The target is a Fis family transcriptional regulator from Burkholderiaceae: MKHWAHRLTQSSRRQRAVKTELLPLPKPIRDVLSLEYHLQLEALRAGVGSLMALQSVMRVAIAAGMLSELGYGKPSTGSLGHYEDAANSAFSSGREGRFRFDDEAFRLFAGLLTNHDAQLEAAPVKVIDGIAKRLERHCRAA

The starting binder is a 64-residue miniprotein: MSEERIDEILKFFDELQEINEKYSRKVAEKKANGEDEPDEELEELKKELEEKGREWDERRRRRR

Computed backbone of the complex, before any changes:
Amino acid sequence: MKHWAHRLTQSSRRQRAVKTELLPLPKPIRDVLSLEYHLQLEALRAGVGSLMALQSVMRVAIAAGMLSELGYGKPSTGSLGHYEDAANSAFSSGREGRFRFDDEAFRLFAGLLTNHDAQLEAAPVKVIDGIAKRLERHCRAA
Amino acid sequence: MSEERIDEILKFFDELQEINEKYSRKVAEKKANGEDEPDEELEELKKELEEKGREWDERRRRRR
């Protein structure tokens, strides 16, 4: 499956083809994105998260930080370093490609995902497209 | 957030995914062939994953 940032780019491009680029992503699209990253977080809580799950929640952490810089959502209870430390800890203690968040890491990322849901409700497609393009500039291996 | 830090995080996960995909493919091949003996290639891939984790942690510490 393609990266979360790539999925956002596809969704935002479809919306920009119409005159609605100043409106948020449609609710059905937001719901699909939200379901995907919330399910990845639940897998991590259950101790069956994949490396993709870790990657997904870290990409959300980056995207949410970019959106917060632009004034969307609430200030996070964690910084990028805090999210990074939690993800590294889970990676280091993982076994056979399965990773687990302890309670502190779960609460940290749950707050992140809830804030990001609110960011997607408020941010115009134009802003989301800009964030997605910024993230794509870092994906050299693609 | 700095572009440099973002780049480091995203590239780290891309590199890990590449190694993890090789590992998963080898495991699937062994299972399909009915093999479950210790495998030197799988051990090397695990070491690569561990080395990448240490490299990333070292870079993070130096960025103070």

The site is almost entirely helical. The binder's first helix lies along target Leu51, Leu54, Met58, Ile62 and Met66, with its N-terminal end near target Arg134 and His138. Its second helix meets a polar patch of target Glu84, Asp85 and Asn88. All structures and binding outcomes here are computed, and none comes from an experiment. Mutations are always in the binder, and the residues they touch are the target's.

Trial 1 is Glu3 to Trp. The glutamate forms a salt bridge with target Arg134, and both hydrogen-bonds to and rests against His138. The way I see it, this is a predicted loss for binding. Trp3 lies against Met66 and Arg134, but that probably cannot repay the missing polar bonds. Binder Met1 and Ile6 also lose touch with Met66 and His138, respectively.

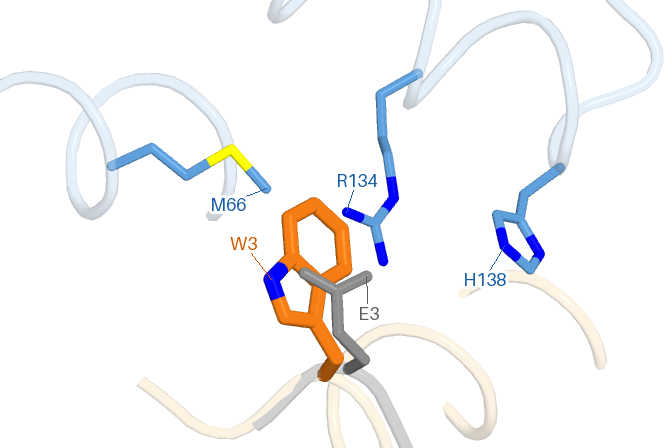
Glu3 to Trp near target Met66, Arg134 and His138, with the old side chain gray, the new one orange and target residues blue. Here and below, any dashes link polar atoms that lie close in one sampled model; only those that persist from model to model count as bonds in the text.

Trial 2 combines Leu10 to Phe, Phe13 to Tyr and Gln17 to Lys. Leu10 touches target Arg59, Ile62 and His138; Phe13 sits among Leu51, Leu54, Gln55 and Met58; Gln17 touches Leu51 and hydrogen-bonds to Gln55. The variant's predicted engagement with the target remains steady. Phe10 additionally reaches Leu135 and Cys139, Tyr13 keeps the same neighbors, and Lys17 only grazes the surface, so gains and losses may cancel.

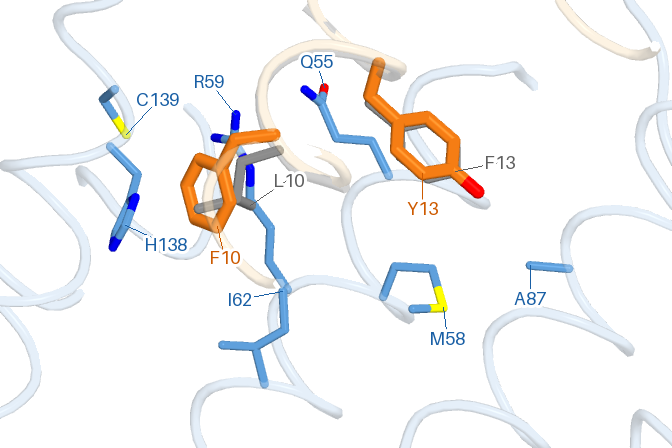
Phe13 to Tyr and Leu10 to Phe, with target Gln55, Met58, Arg59, Ile62 and His138.

Trial 3 makes Phe13 to His, Trp56 to Tyr and Arg60 to Tyr. Phe13 occupies the patch around target Leu54, Trp56 hydrogen-bonds to Glu84 and touches Asn88, and Arg60 pairs with Asp85. The modelled interaction suffers badly, and no reliable placement emerges. A more polar ring on a greasy patch could be responsible, as could disturbing both helices at once.

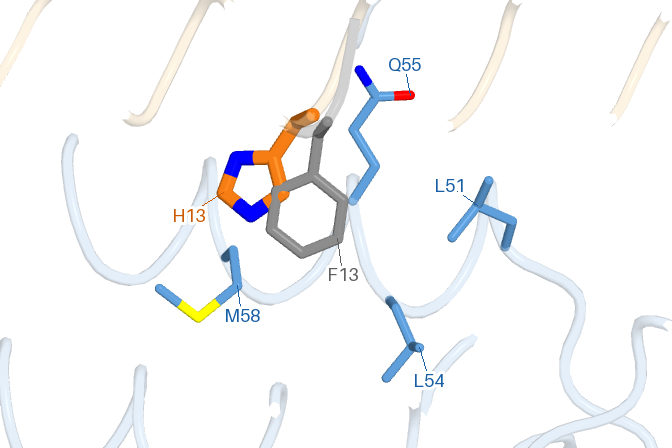
Phe13 to His, laid onto the earlier design's pose, with target Leu51, Leu54, Gln55 and Met58.

Trial 4 is Arg60 to Thr alone, replacing a residue that lies against target Glu84 and salt-bridges Asp85. Afterward, the predicted affinity is about the same. Thr60 still touches Asp85, and binder Asp57 picks up a hydrogen bond to target Asn88. The salt bridge looks dispensable, perhaps because that new bond compensates.

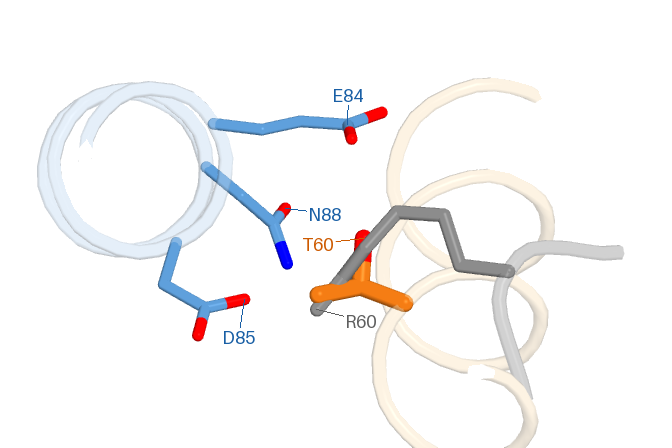
Arg60 to Thr beside target Glu84, Asp85 and Asn88.

Trial 5 joins Met1 to Ile, Glu3 to Trp and Leu16 to Phe. Met1 nestles among target Ile62, Gly65, Met66 and Leu80, Glu3 bonds to Arg134 and His138, and Leu16 touches Leu51 and Phe91. The target is expected to be bound far worse than by the running best, with no dependable pose. Trp3 alone cost less, so one or both of the other mutations probably add to the damage.

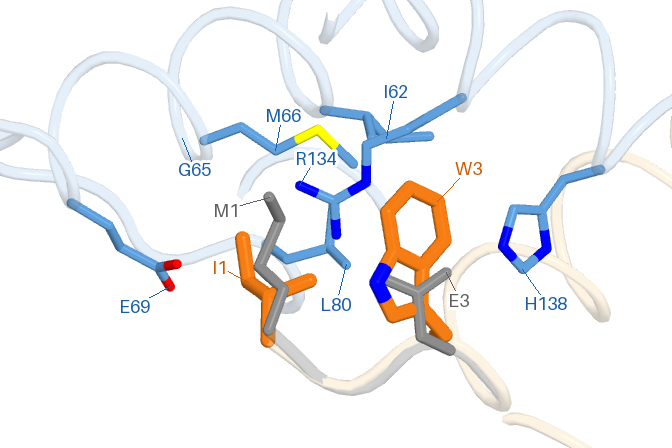
Met1 to Ile and Glu3 to Trp, with target Ile62, Met66, Leu80, Arg134 and His138.

Trial 6 tries Asp7 to Asn, Leu10 to Lys and Asp14 to Met. Asp7 hydrogen-bonds to target His138, Leu10 sits between Arg59, Ile62 and His138, and Asp14 bonds to Gln55 and Arg59. I read this as a large predicted loss, and the binder finds no convincing position. My suspect is Lys10, a positive charge in a partly hydrophobic spot beside Arg59, though it is not tested separately.

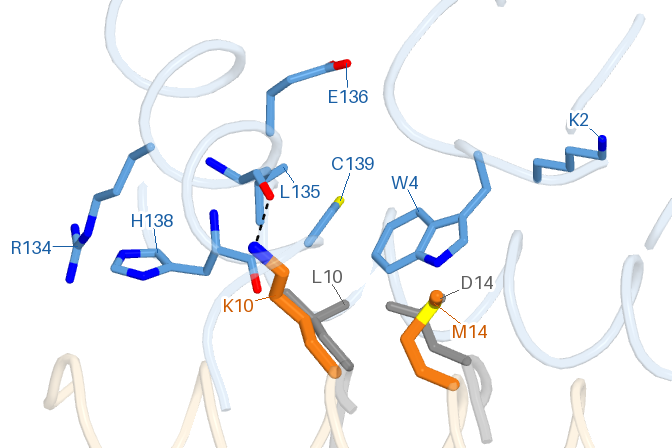
Leu10 to Lys and Asp14 to Met, with target Arg134, Leu135, Glu136, His138 and Cys139.

Trial 7 isolates Phe13 to Tyr, at the ring surrounded by target Leu51, Leu54, Gln55 and Met58. Computed engagement likely stays level. Tyrosine keeps those contacts, which suggests that the ring does the work and the hydroxyl is simply tolerated.

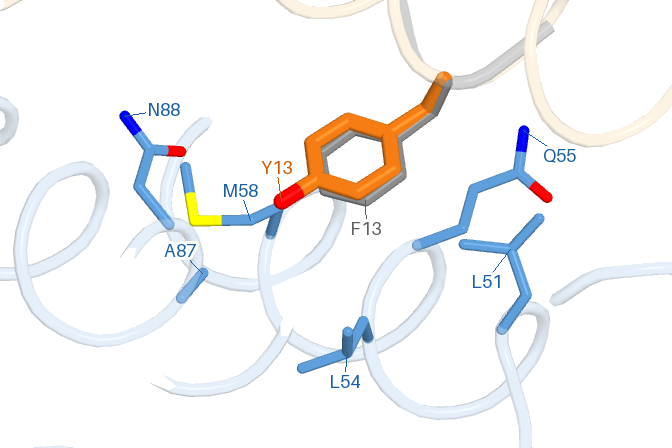
Phe13 to Tyr among target Leu51, Leu54, Gln55 and Met58.

Trial 8 is Glu3 to Arg, reversing the charge that faces target Arg134 and His138. The predicted interaction suffers. Arg3 loses the bonds to both and puts its positive charge close to Arg134. Since tryptophan also fares worse, I infer that the acid's polar bonds matter here.

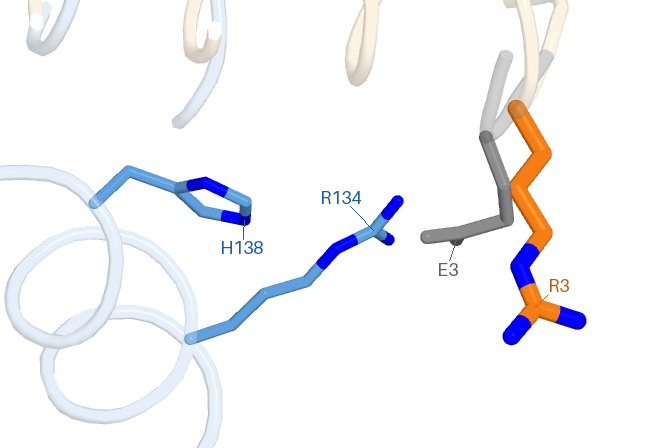
Glu3 to Arg next to target Arg134 and His138.

Trial 9 is Asp7 to Glu, lengthening a side chain that touches and hydrogen-bonds to target His138. The modelled affinity is essentially unchanged. Glu7 stays against the histidine without the hydrogen bond, so that bond seems to contribute little.

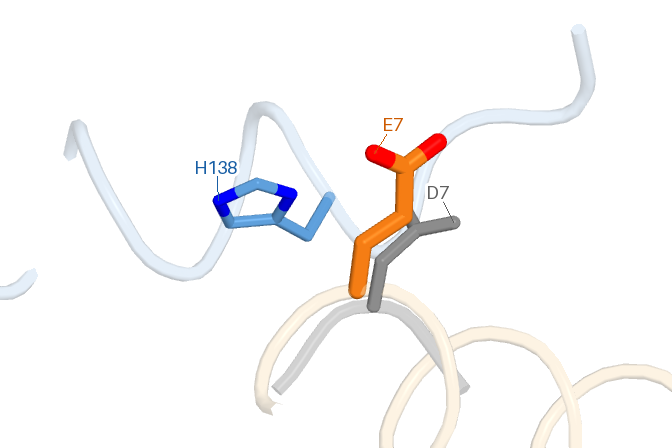
Asp7 to Glu beside target His138.

Trial 10 brings together Ile9 to Asp, Gln17 to Lys and Arg60 to Met. Ile9 fits among target Met58, Ile62, Leu80 and Glu84, Gln17 bonds to Gln55, and Arg60 pairs with Asp85. Binding is predicted to be far weaker than for the running best, and no trustworthy complex forms. Lys17 and the loss of Arg60 were each tolerated in other variants, which points toward Asp9, a charge amid hydrophobic residues and next to another acid.

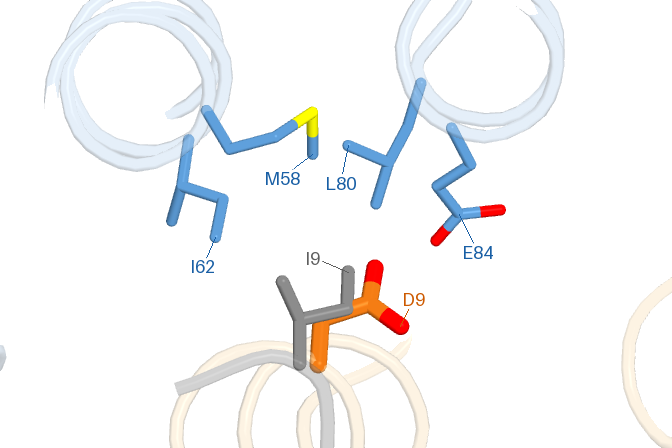
Ile9 to Asp with target Met58, Ile62, Leu80 and Glu84.

Trial 11 is Gln17 to Met. The glutamine touches target Leu51 and hydrogen-bonds to Gln55. To my eye, this is a predicted gain for binding, and it becomes the running best. Met17 lies across Leu51, Met52 and Gln55, while binder Phe13 slips off Leu51. Covering this nonpolar surface appears to be worth more than the hydrogen bond.

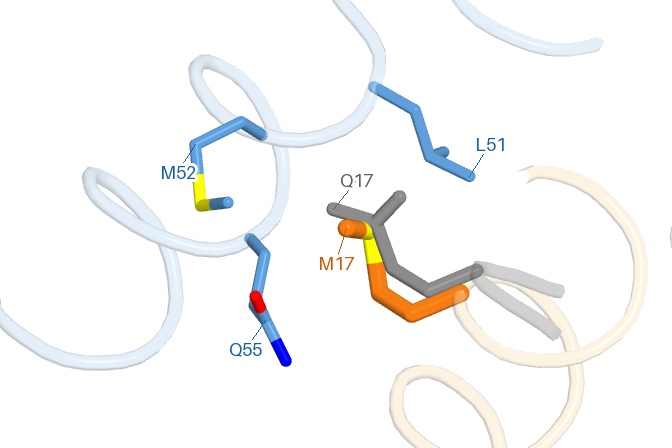
Gln17 to Met with target Leu51, Met52 and Gln55.

Trial 12 is Asp14 to Asn. In the Met17 design, Asp14 only brushes target Gln55 and Cys139. Predicted engagement holds steady. Asn14 is just as peripheral, so the charge probably does little in this background.

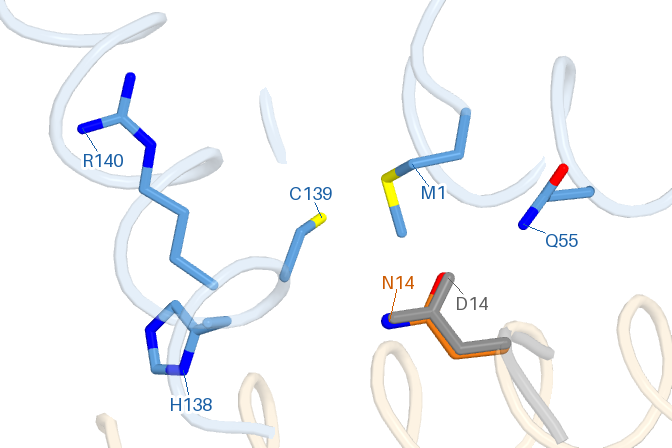
Asp14 to Asn near target Gln55, His138, Cys139 and Arg140.

Trial 13 makes Arg5 to Ile, Asp7 to Gln and Leu49 to Tyr. Arg5 touches target Leu80 and salt-bridges Glu84, Asp7 bonds to His138, and Leu49 hardly reaches Phe91. The computed interaction suffers, and the binder docks differently. Ile5 now meets Val32 and Glu36, Gln7 hydrogen-bonds to Glu136, and Tyr49 lies on Leu23, Pro24 and Pro26. These contacts belong to another arrangement and do not reveal which mutation hurts.

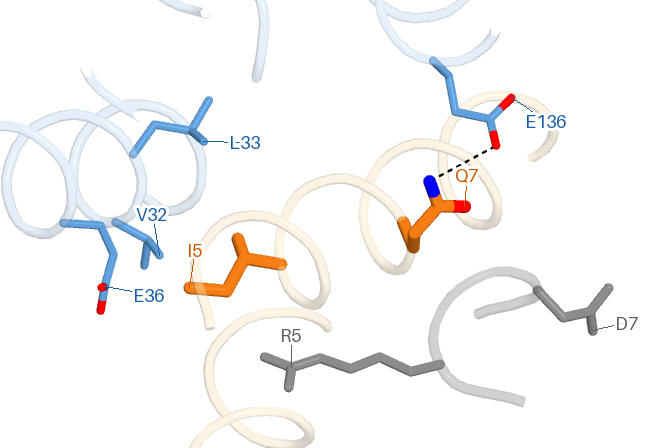
Arg5 to Ile and Asp7 to Gln, with the old binder laid onto the new pose, near target Val32, Leu33, Glu36 and Glu136.

Trial 14 combines Glu3 to Gln, Ile9 to Thr and Met17 back to Gln. Glu3 pairs with target Arg134, Ile9 touches Ile62, Leu80 and Glu84, and Met17 covers Leu51 and Met52. The expected affinity is much lower, with no credible docking. Removing a salt bridge while making hydrophobic contacts more polar could well spread the cost across all three.

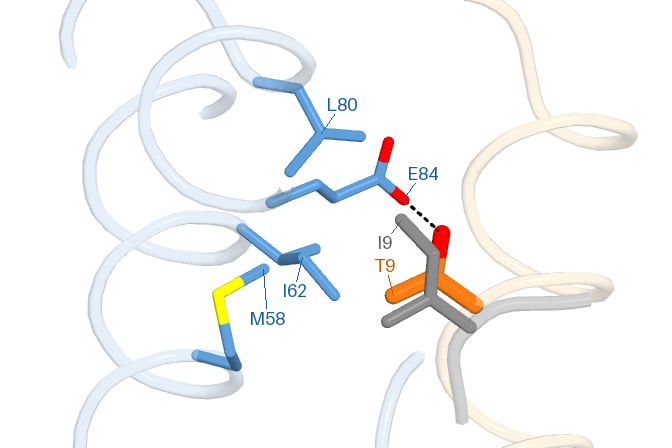
Ile9 to Thr among target Met58, Ile62, Leu80 and Glu84.

Trial 15 is Asp14 to Glu, again at the residue that skims target Gln55 and Cys139. The target should be bound about as well as by the running best, according to the prediction. Glu14 reaches far enough to rest on Cys139, but this edge contact seems to add little.

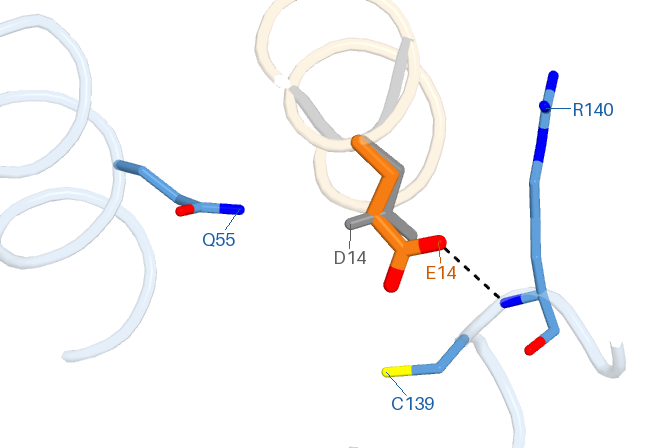
Asp14 to Glu with target Gln55, Cys139 and Arg140.

Trial 16 is Met17 to Val, shortening the side chain over target Leu51, Met52 and Gln55. I would call it a predicted non-event, and Met17 stays. Valine touches the same residues, and binder Asp57 gains a hydrogen bond to target Asn88. Nonpolar character seems to matter more than length at position 17.

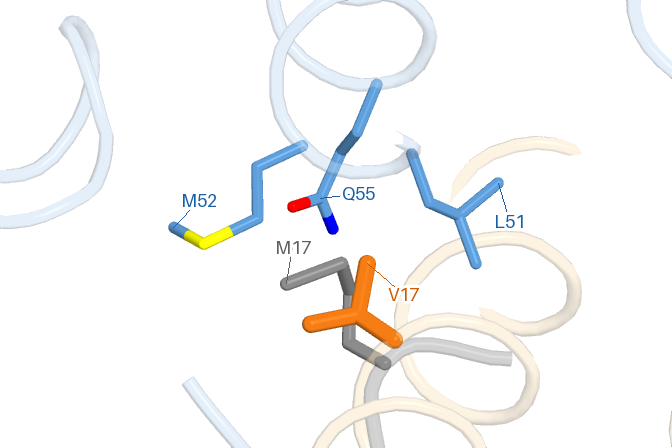
Met17 to Val against target Leu51, Met52 and Gln55.

Trial 17 tries Phe13 to Met, Glu18 to Gln and Arg64 to Phe. Phe13 touches target Leu54, Gln55 and Met58, Glu18 has no lasting contact, and Arg64 bonds to Asp85 and the Gly81 backbone. Modelled engagement fades sharply. Met13 misses Met58, neither Gln18 nor Phe64 holds onto the target, and binder Leu16 leaves Leu51. Losing the ring, the Arg64 bonds or both could explain it.

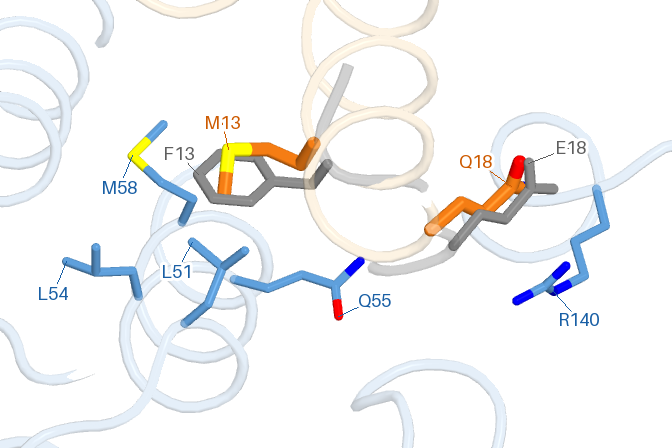
Phe13 to Met and Glu18 to Gln, with target Leu51, Leu54, Gln55, Met58 and Arg140.

Trial 18 makes Arg5 to Met, Asp57 to Ser and Arg60 to Lys. Arg5 touches target Leu80 and pairs with Glu84, Asp57 grazes Asn88, and Arg60 bonds to Asp85 and Asn88. The predicted interaction benefits, and all three mutations join Met17 in the running best. Met5 keeps Leu80, Ser57 hydrogen-bonds to Asn88, and Lys60 preserves the Asp85 salt bridge. Binder Ile9 and Phe13 regain Met58 and Leu51, respectively. Removing an acid near the target's acidic patch may help, but the credit belongs to the set.

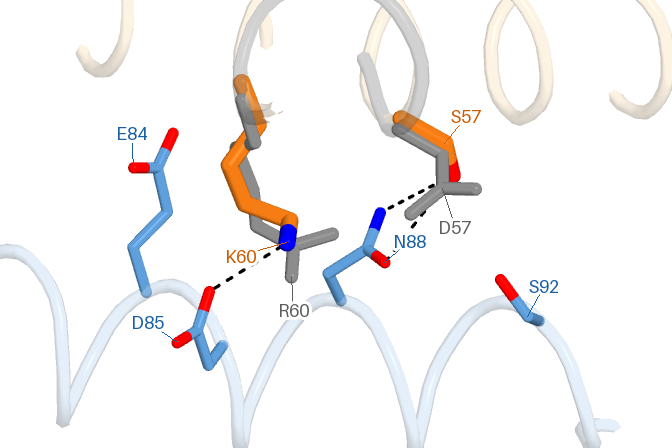
Arg60 to Lys and Asp57 to Ser, with target Glu84, Asp85, Asn88 and Ser92.

Trial 19 combines Ile6 to Val, Asp14 to Ser and Glu21 to Asp. Ile6 touches target Ile62, Met66 and His138, Asp14 is marginal, and Glu21 makes no consistent contact. The computed affinity is about the same, so the running best stands. Val6 gives up Met66 but keeps its other partners, which apparently suffices, while Ser14 and Asp21 stay on the sidelines.

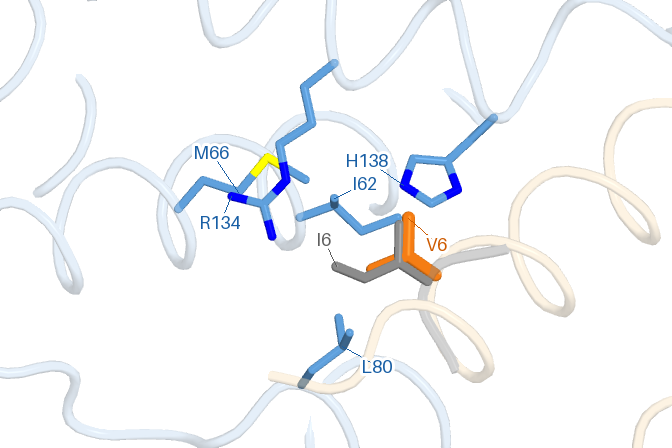
Ile6 to Val with target Ile62, Met66, Leu80, Arg134 and His138.

The overall best is the trial 18 design, carrying Met5, Met17, Ser57 and Lys60, and it is predicted to bind far better than the start: MSEEMIDEILKFFDELMEINEKYSRKVAEKKANGEDEPDEELEELKKELEEKGREWSERKRRRR

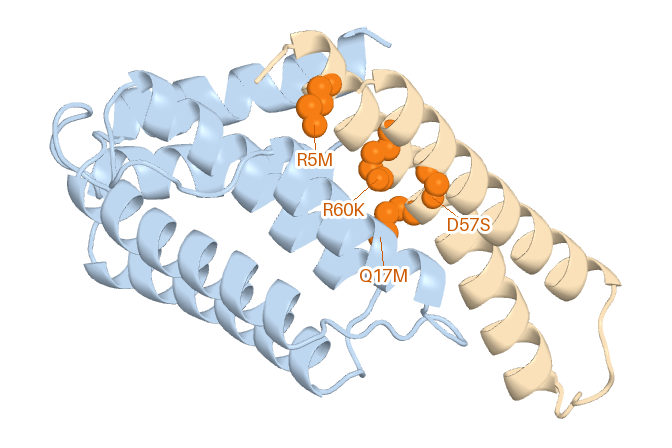
The whole final complex, with the target pale blue, the binder pale orange and side chains that differ from the start as orange spheres.

The predictions favor a hydrophobic stripe along the binder's first helix. Positions 1, 5, 6, 9 and 10 together cover target Met58, Ile62, Met66 and Leu80, position 13 suits Phe or Tyr, and Leu16 bridges Leu51 and Phe91. The clearest single gain is a nonpolar residue at 17, where Met and Val do similarly over Leu51 and Met52. Position 3 favors glutamate facing Arg134 and His138, while position 14 accepts several polar residues.

On the second helix, the favored arrangement has Trp56 against target Glu84, Ala87, Asn88 and Phe91, Ser57 bonded to Asn88, and Lys60, Arg63 and Arg64 facing Glu84 and Asp85, although the charge at 60 looks optional. Avoid a positive or bulky aromatic residue at 3. Be wary, too, of polar or charged residues at 9 and 10 and of His or Met at 13, bearing in mind that this evidence comes from combined mutations.